# Mutating a minibinder against a Eubacterium phage protein

A helical methionine, with its flexible, greasy side chain, stands out in the binding site of this target, a phage protein from Eubacterium. The site also holds several leucines, a short loop flanked by alanines, and a helix studded with glutamates.

Target sequence: MAEQKIHDINKVKVDGVEVSISKARLEDIETIEAMSDMQAGDALAIIPLFRKLFGDDYTRIKTELKGDNETLSIEKMSEWFGAVLEELGAKN

Starting minibinder, 93 residues: QNIAEVNIETLQELVKTNIAFLRLQRRARELRAAGSGEGAVQAEVRKFLVFSEKQPKKERKLFRKLLRVIARESGGDPELEAALDAGDAADAN

Co-folded model of the target and the binder:
């Protein structure tokens, strides 16, 4: 039988920024609500999705992704998150 | 397949679609900043529509929802809206 590949705690590091994403948060109703809003065409619903998935790590992740730059774009953060999801899927 | 794995796959699709849309919005802002006019923005949107219609069904349906937002923000674009309606009708069959 194919083994479940998403563990209770899943650690991923992309571009030097580490994130820990729990199975519980991936299954949380608030996460699913944000996903539903994105499916309905609300592109900005990715922001509450970040907050729900990253929890207390959200501020640290933004700070690290921003680095020495004056700003951090939603495009850059979304690209980083896309790579995180690819790493999570590849750990199968 | 469990719920977390399904949600990861769904998120992968949503995020890819969202990134493509965000890049279109950045390009539109760049064109406006360069003084290229709304006609140039509309041309980029129509080029993006050609790209999006070549994508798998789930993705092109979401792209159409996102493009309706752009059409409304630009004060309406009846030709774009008609194309979006035709695409939705085609995918309903």
């Amino acid at each position: 039988m194919a083994e479940q590949k998403i563990h209770d705690i899943n650690k991923v590091k992309v571009d030097g920024v580490e994130v820990s994403i729990s199975k519980a948060r991936l299954e949380d109703i608030e996460t699913i609500e944000a996903m539903s809003d994105m499916q309905a065409g609300d592109a900005l619903a990715i922001i509450p999705l970040f907050r729900k998935l990253f929890g207390d790590d959200y501020t640290r992740i933004k700070t690290e992704l921003k680095g020495d730059n004056e700003t951090l774009s939603i495009e850059k953060m979304s690209e980083w998150f896309g790579a995180v999801l690819e790493e999570l899927g590849a750990k199968n | 397949q469990n719920i977390a794995e399904v949600n990861i796959e769904t998120l992968q699709e949503l995020v890819k679609t969202n990134i493509a849309f965000l890049r279109l919005q950045r390009r539109a802002r760049e064109l406006r900043a360069a003084g290229s006019g709304e006609g140039a923005v509309q041309a980029e949107v129509r080029k993006f529509l050609v790209f999006s219609e070549k994508q798998p069904k789930k993705e092109r349906k979401l792209f159409r929802k996102l493009l309706r937002v752009i059409a409304r923000e630009s004060g309406g674009d009846p030709e774009l809206e008609a194309a979006l309606d035709a695409g939705d009708a085609a995918d309903a069959n």

The methionine is target M35, and binder N7, T10, L11 and L14 all lean on it. They belong to binder helix 1, which runs from target E27 at one end to target E75 at the other. Binder helix 3 adds L62, K65 and L66 beside the target stretch from Q39 to A43.

Nothing here rests on binding measurements; every structure and effect is a prediction. In each round, a script applies mutations to the parent sequence, meaning the best binder so far. Mutations always refer to the binder, and target residues are labelled as such.

Round 1. Following E5S+F21L+K65Y, the binder is predicted to bind far less tightly than the parent sequence. On helix 3, K65 hydrogen-bonds to the backbone of target Q39 and rests on target A40, while tyrosine does neither. On helix 1, the smaller L21 loses target A43, and position 5 has no lasting contact either way. Binder L62 also leaves target Q39, suggesting a general loosening around the loop.

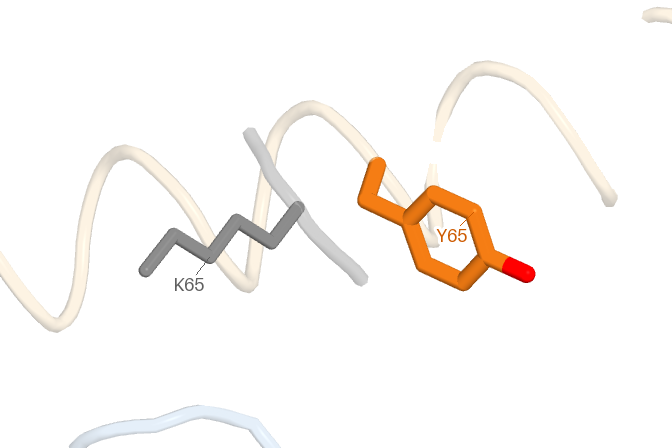
K65Y with the old binder laid onto the new pose, old side chain gray and new orange; target residues, blue in close-ups, are too distant to be drawn here. In every panel, a dashed line is a polar contact in that particular model; the text goes by what most predictions agree on, which may be fewer bonds.

Round 2. With N7T+I19T+K58N, binding holds about steady, per model. Early in helix 1, T7 keeps the asparagine's hydrogen bond to the backbone of target L26 and adds packing against that residue. Farther along, T19 only grazes target S78 and E79, where isoleucine sits snugly. Position 58 stays off the interface. A small gain and a small loss may cancel, and the parent sequence is kept.

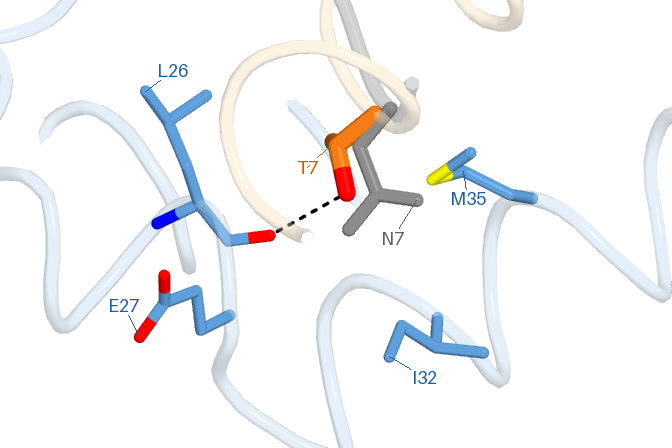
N7T beside target L26, E27, I32 and M35.

Round 3. Q12R+R23K+K65T is a probable impairment. R12 gains a salt bridge to target E86 but gives up the glutamine's hydrogen bond to the backbone of target L85. R23 pairs with both target E75 and E79, whereas lysine pairs only with the latter. T65 loses the bond to the target Q39 backbone. The new charge pair apparently cannot repay these losses.

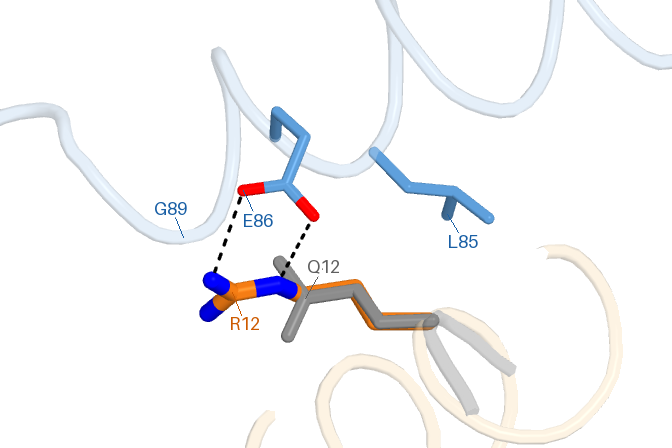
Q12R with target L85, E86 and G89.

Round 4. Modeling suggests that, upon Q12D+I19K+F21H, the binder loses much of its affinity. D12 drops the contacts with target L85 and puts a negative charge near target E86, where repulsion is likely. K19 keeps target E79 but loses target S78, and H21 still meets target A43. Elsewhere, binder R23 separates from target E75, and binder K65 loses its backbone hydrogen bond partner.

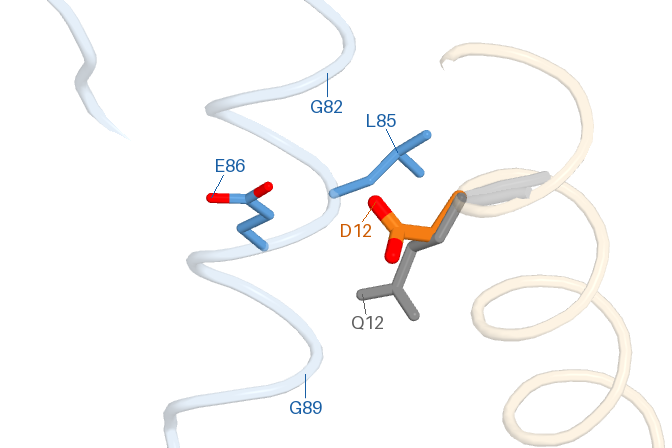
Q12D near target G82, L85, E86 and G89.

Round 5. Following L11W+I19K+R23N, binding is expected to be much weaker. The variant cannot be placed reliably, so its contacts are unknown. In the parent sequence, L11 nestles among target M35, L49 and L85, a space that may be too tight for tryptophan. N23 also lacks the charge that pairs arginine with target E75 and E79.

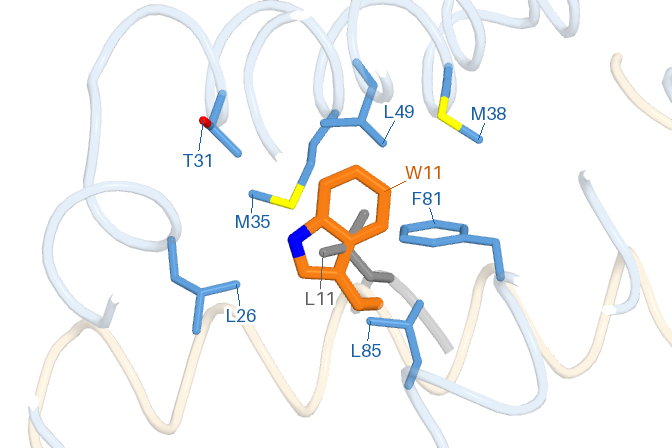
L11W among target residues including M35, L49, F81 and L85.

Round 6. With I19T+L22F+V69K, binding rises, per model. Late in helix 1, L22 reaches only target I74 and E75; the phenylalanine ring keeps both and extends to target A43, I46 and S78. T19 now hydrogen-bonds to target S78, while K69 on helix 3 merely brushes the target loop. Better filling by the ring is a plausible cause, although no mutation is tested alone. All three enter the parent sequence.

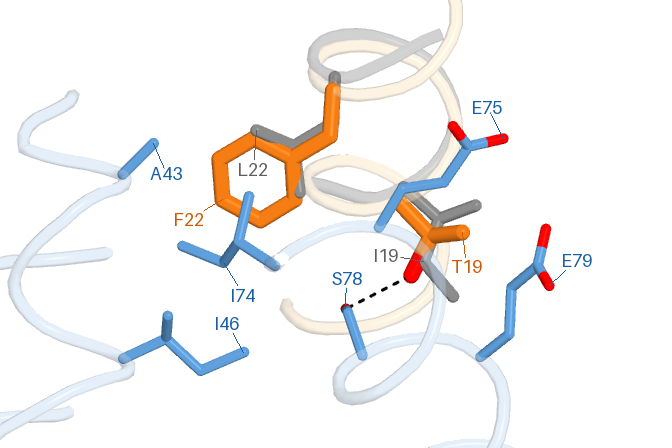
L22F and I19T with target A43, I46, I74, E75, S78 and E79.

Round 7. N18L+T19I+F22L is a probable setback for binding. Two of these mutations restore starting residues, removing the hydrogen bond to target S78 and the ring's broad footprint. In mid-helix, L18 adds target I46 to the asparagine's contact with target A43, apparently too little to compensate. This supports the value of binder T19 and F22 as a pair.

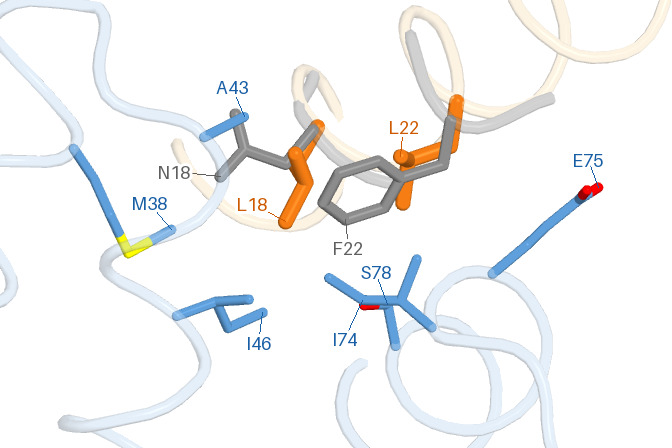
F22L and N18L with target M38, A43, I46, I74, E75 and S78.

Round 8. Modeling suggests that, upon I3T+N7Q+L62F, affinity falls sharply. Q7, a methylene longer than asparagine, still touches target M35 but misses the hydrogen bond to the target L26 backbone. T3 stays against target E27. F62 spreads from target Q39 onto target M38 and G41, while nearby binder K65 loses its hydrogen bond. Extra packing seems a poor exchange for bonds to the target backbone.

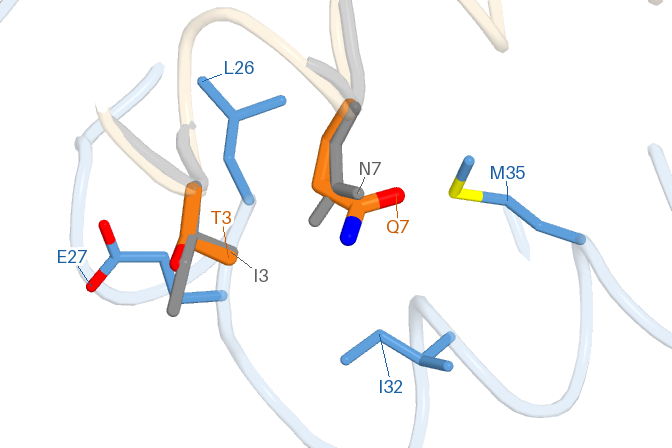
N7Q and I3T beside target L26, E27, I32 and M35.

Round 9. Following L11A+R26V+L66Y, the binder is predicted to hold the target less tightly. A11 retains target L85 but falls short of target M35 and L49. V26 touches target E75 without the arginine's salt bridge, and binder A4 loses its backbone hydrogen bond to target E27. Y66 gains a bond to the target M38 backbone, but the losses along helix 1 appear to outweigh it.

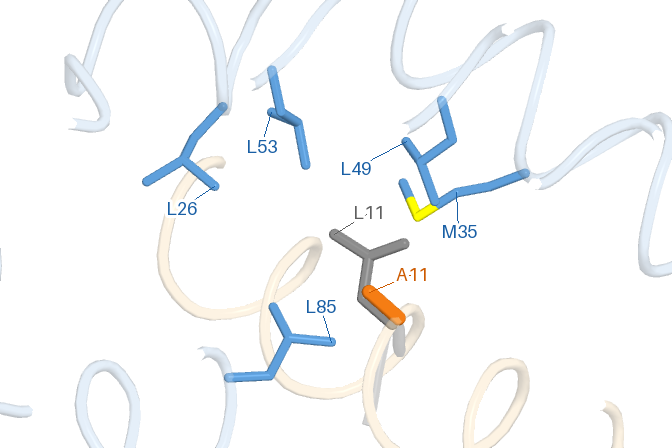
L11A among target L26, M35, L49, L53 and L85.

Round 10. With E5L+K65F+L66V, binding drops steeply, per model. F65 lies on target A40 and G41, but its ring cannot donate a hydrogen bond to target Q39. The shorter V66 loses target A43 and hardly reaches target G41. Binder E5 rests on target I6 in the current parent sequence; L5 does not, and binder I8 leaves target I6 and L88. Both helices thus seem to lose grip.

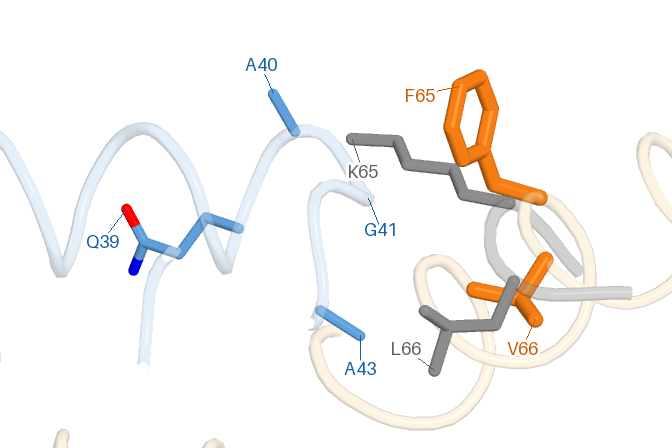
K65F and L66V with target Q39, A40, G41 and A43.

Round 11. E5Q+L14A+K65E is a probable impairment, and a large one. L14 spans target M35, M38 and Q39, of which alanine keeps only M38. E65 loses the bond to the target Q39 backbone, as expected when an acceptor replaces a donor. Q5 trades packing on target I6 for a hydrogen bond to target N92, which does not rescue the combination.

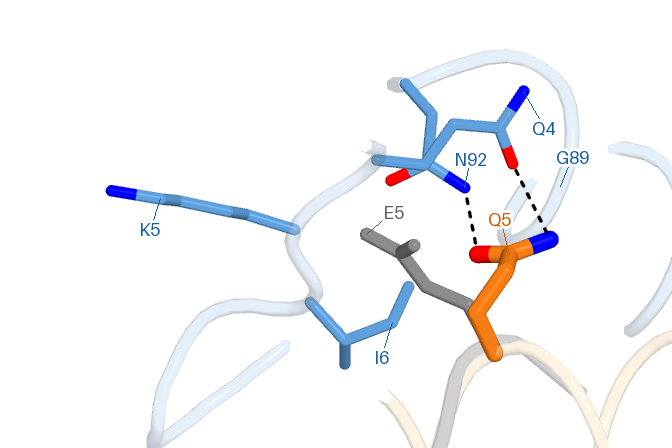
E5Q with target Q4, K5, I6, G89 and N92.

Round 12. Modeling suggests that I8G+L11I+V15N costs the binder a great deal of affinity. No dependable pose emerges, so only the old contacts offer a guide. Binder I8, L11 and V15 form a nonpolar stripe on helix 1 that covers target I6, L26, M35, L49, F81, L85 and L88. Removing one side chain, reshaping the next and making the third polar probably breaks up that stripe.

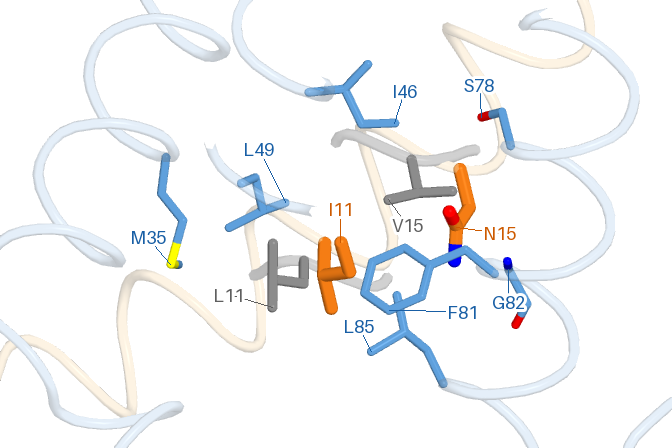
L11I and V15N laid onto the earlier design's pose, with target residues including M35, L49, F81 and L85.

Round 13. Following F22L+R26E+K65D, much looser binding is predicted. L22 retains only target I74 from the ring's contacts. E26 loses the salt bridge to target E75, which it would tend to repel, and D65 scarcely reaches target Q39. Binder T19 also stops hydrogen-bonding to target S78. Turning basic residues acidic probably suits this acidic surface poorly, though the lost ring may matter as much.

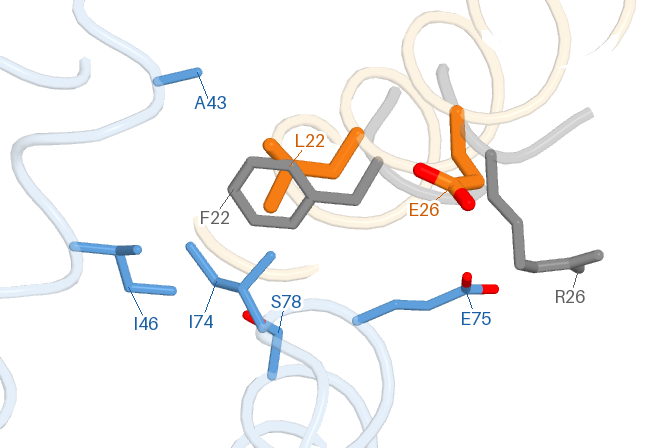
F22L and R26E with target A43, I46, I74, E75 and S78.

Round 14. With N7T+N18I+F63A, binding strengthens, per model. T7 again preserves the bond to the target L26 backbone and the contact with target M35, while adding packing on target L26. I18 meets target A43 as asparagine does, perhaps as a better nonpolar match. Position 63 on helix 3 has no stable target contact before or after. Since N7T also appears in the neutral round 2, the contacts explain this gain only partly. All three mutations are carried forward.

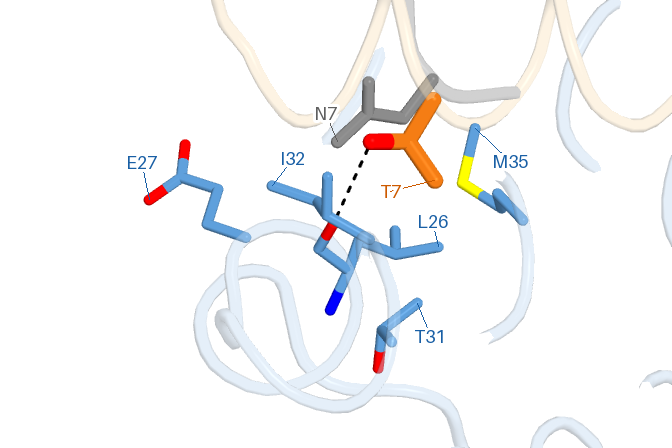
N7T with target L26, E27, T31, I32 and M35.

Round 15. L11T+Q12G+K69N probably impairs binding. The smaller, more polar T11 touches target F81 and L85 but leaves target M35 and L49. G12 has no side chain to bond with the target L85 backbone and may destabilize the helix. N69 remains marginal at the loop. The losses spread, as binder T7 leaves target M35, binder V15 leaves target L85, and binder K65 loses its hydrogen bond.

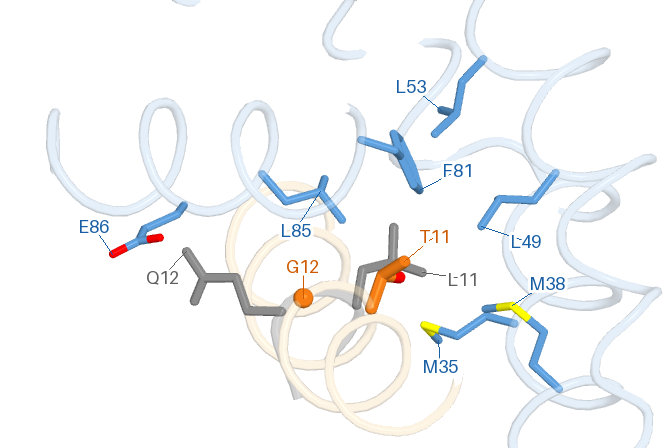
L11T and Q12G with target residues including M35, L49, F81, L85 and E86.

Round 16. Modeling suggests that, upon I3L+A4L+L62Q, the binder loses affinity. Positions 3 and 4 both part from target E27, and the bulkier L4 sits against target K23 and L26, possibly displacing the start of helix 1. Q62 gains a hydrogen bond to the target M38 backbone, but those from binder positions 4, 7 and 65 disappear.

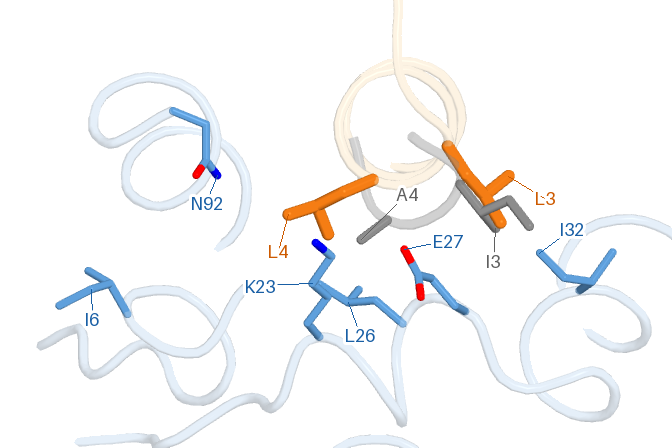
A4L and I3L near target I6, K23, L26, E27, I32 and N92.

Round 17. Following I3W+L11R+R23A, the binder is expected to bind far more weakly. Its placement is too uncertain for contacts to be read. Judging from the parent sequence, R11 would push a charge among target M35, L49 and L85, and A23 would forfeit the salt bridges to target E75 and E79. The effect of W3, at the position beside target E27, is unclear.

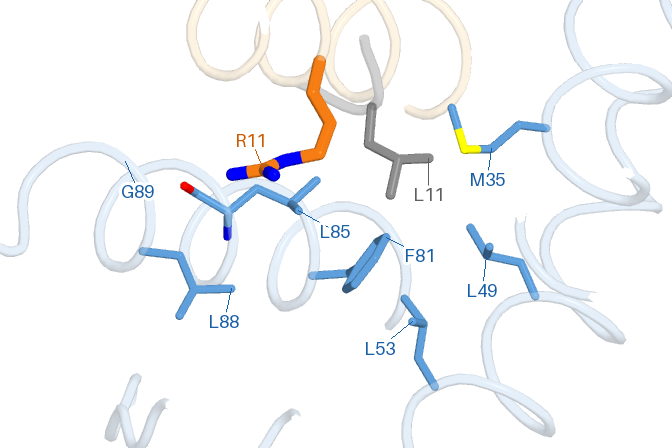
L11R laid onto the earlier design's pose, with target residues including M35, L49, L53, F81 and L85.

Round 18. With Q12V+L14T+T19K, binding stays about level, per model. V12 lies against target L85 and E86, and K19 against target S78 and E79, each without the former hydrogen bond. T14 loses target M35, keeps target M38 and gains a hydrogen bond to target Q39, while binder F22 picks up target L44. These exchanges seem to balance, and the parent sequence is unchanged.

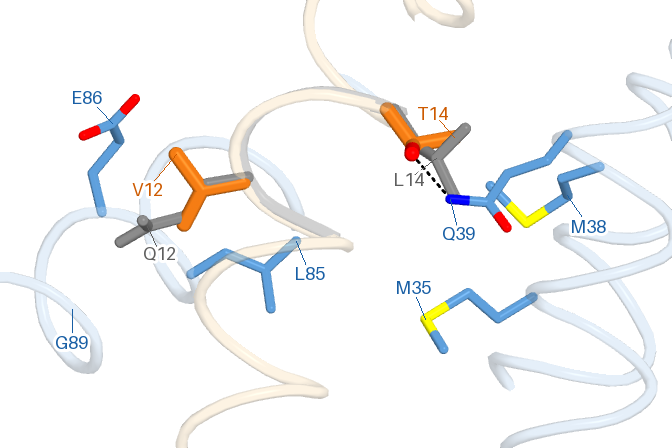
L14T and Q12V with target M35, M38, Q39, L85, E86 and G89.

The best design overall comes from round 14. It carries N7T+N18I+I19T+L22F+F63A+V69K and is predicted to bind far better than the starting minibinder, with a confidently modelled interface.

Final sequence: QNIAEVTIETLQELVKTITAFFRLQRRARELRAAGSGEGAVQAEVRKFLVFSEKQPKKERKLARKLLRKIARESGGDPELEAALDAGDAADAN

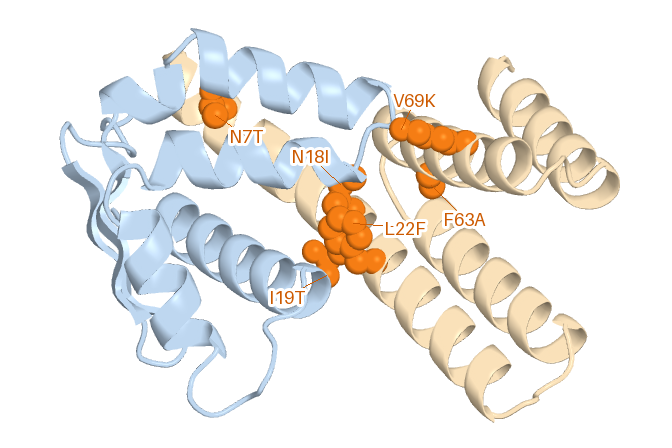
The final complex, with the target pale blue, the binder pale orange and side chains that differ from the start as orange spheres.

For this target, the predictions favor a nonpolar stripe of binder I8, L11 and V15, with leucine at 11 fitted among target M35, L49 and L85. Every combination that replaces L11 fares worse. They also favor a small residue at binder position 4, a short hydrogen-bonding one such as threonine at 7, and phenylalanine at 22, accompanied by I18 and T19. Binder positions 12, 14 and 19 tolerate some change.

Around that core, the predictions favor arginines at binder positions 23 and 26, facing the acidic patch of target E75 and E79, and lysine at 65, reaching the target Q39 backbone. Because mutations come in groups, each preference is an inference. On that basis, avoid acids at binder positions 12, 26 and 65, changes in size or polarity at 11, and added bulk that costs hydrogen bonds to the target backbone.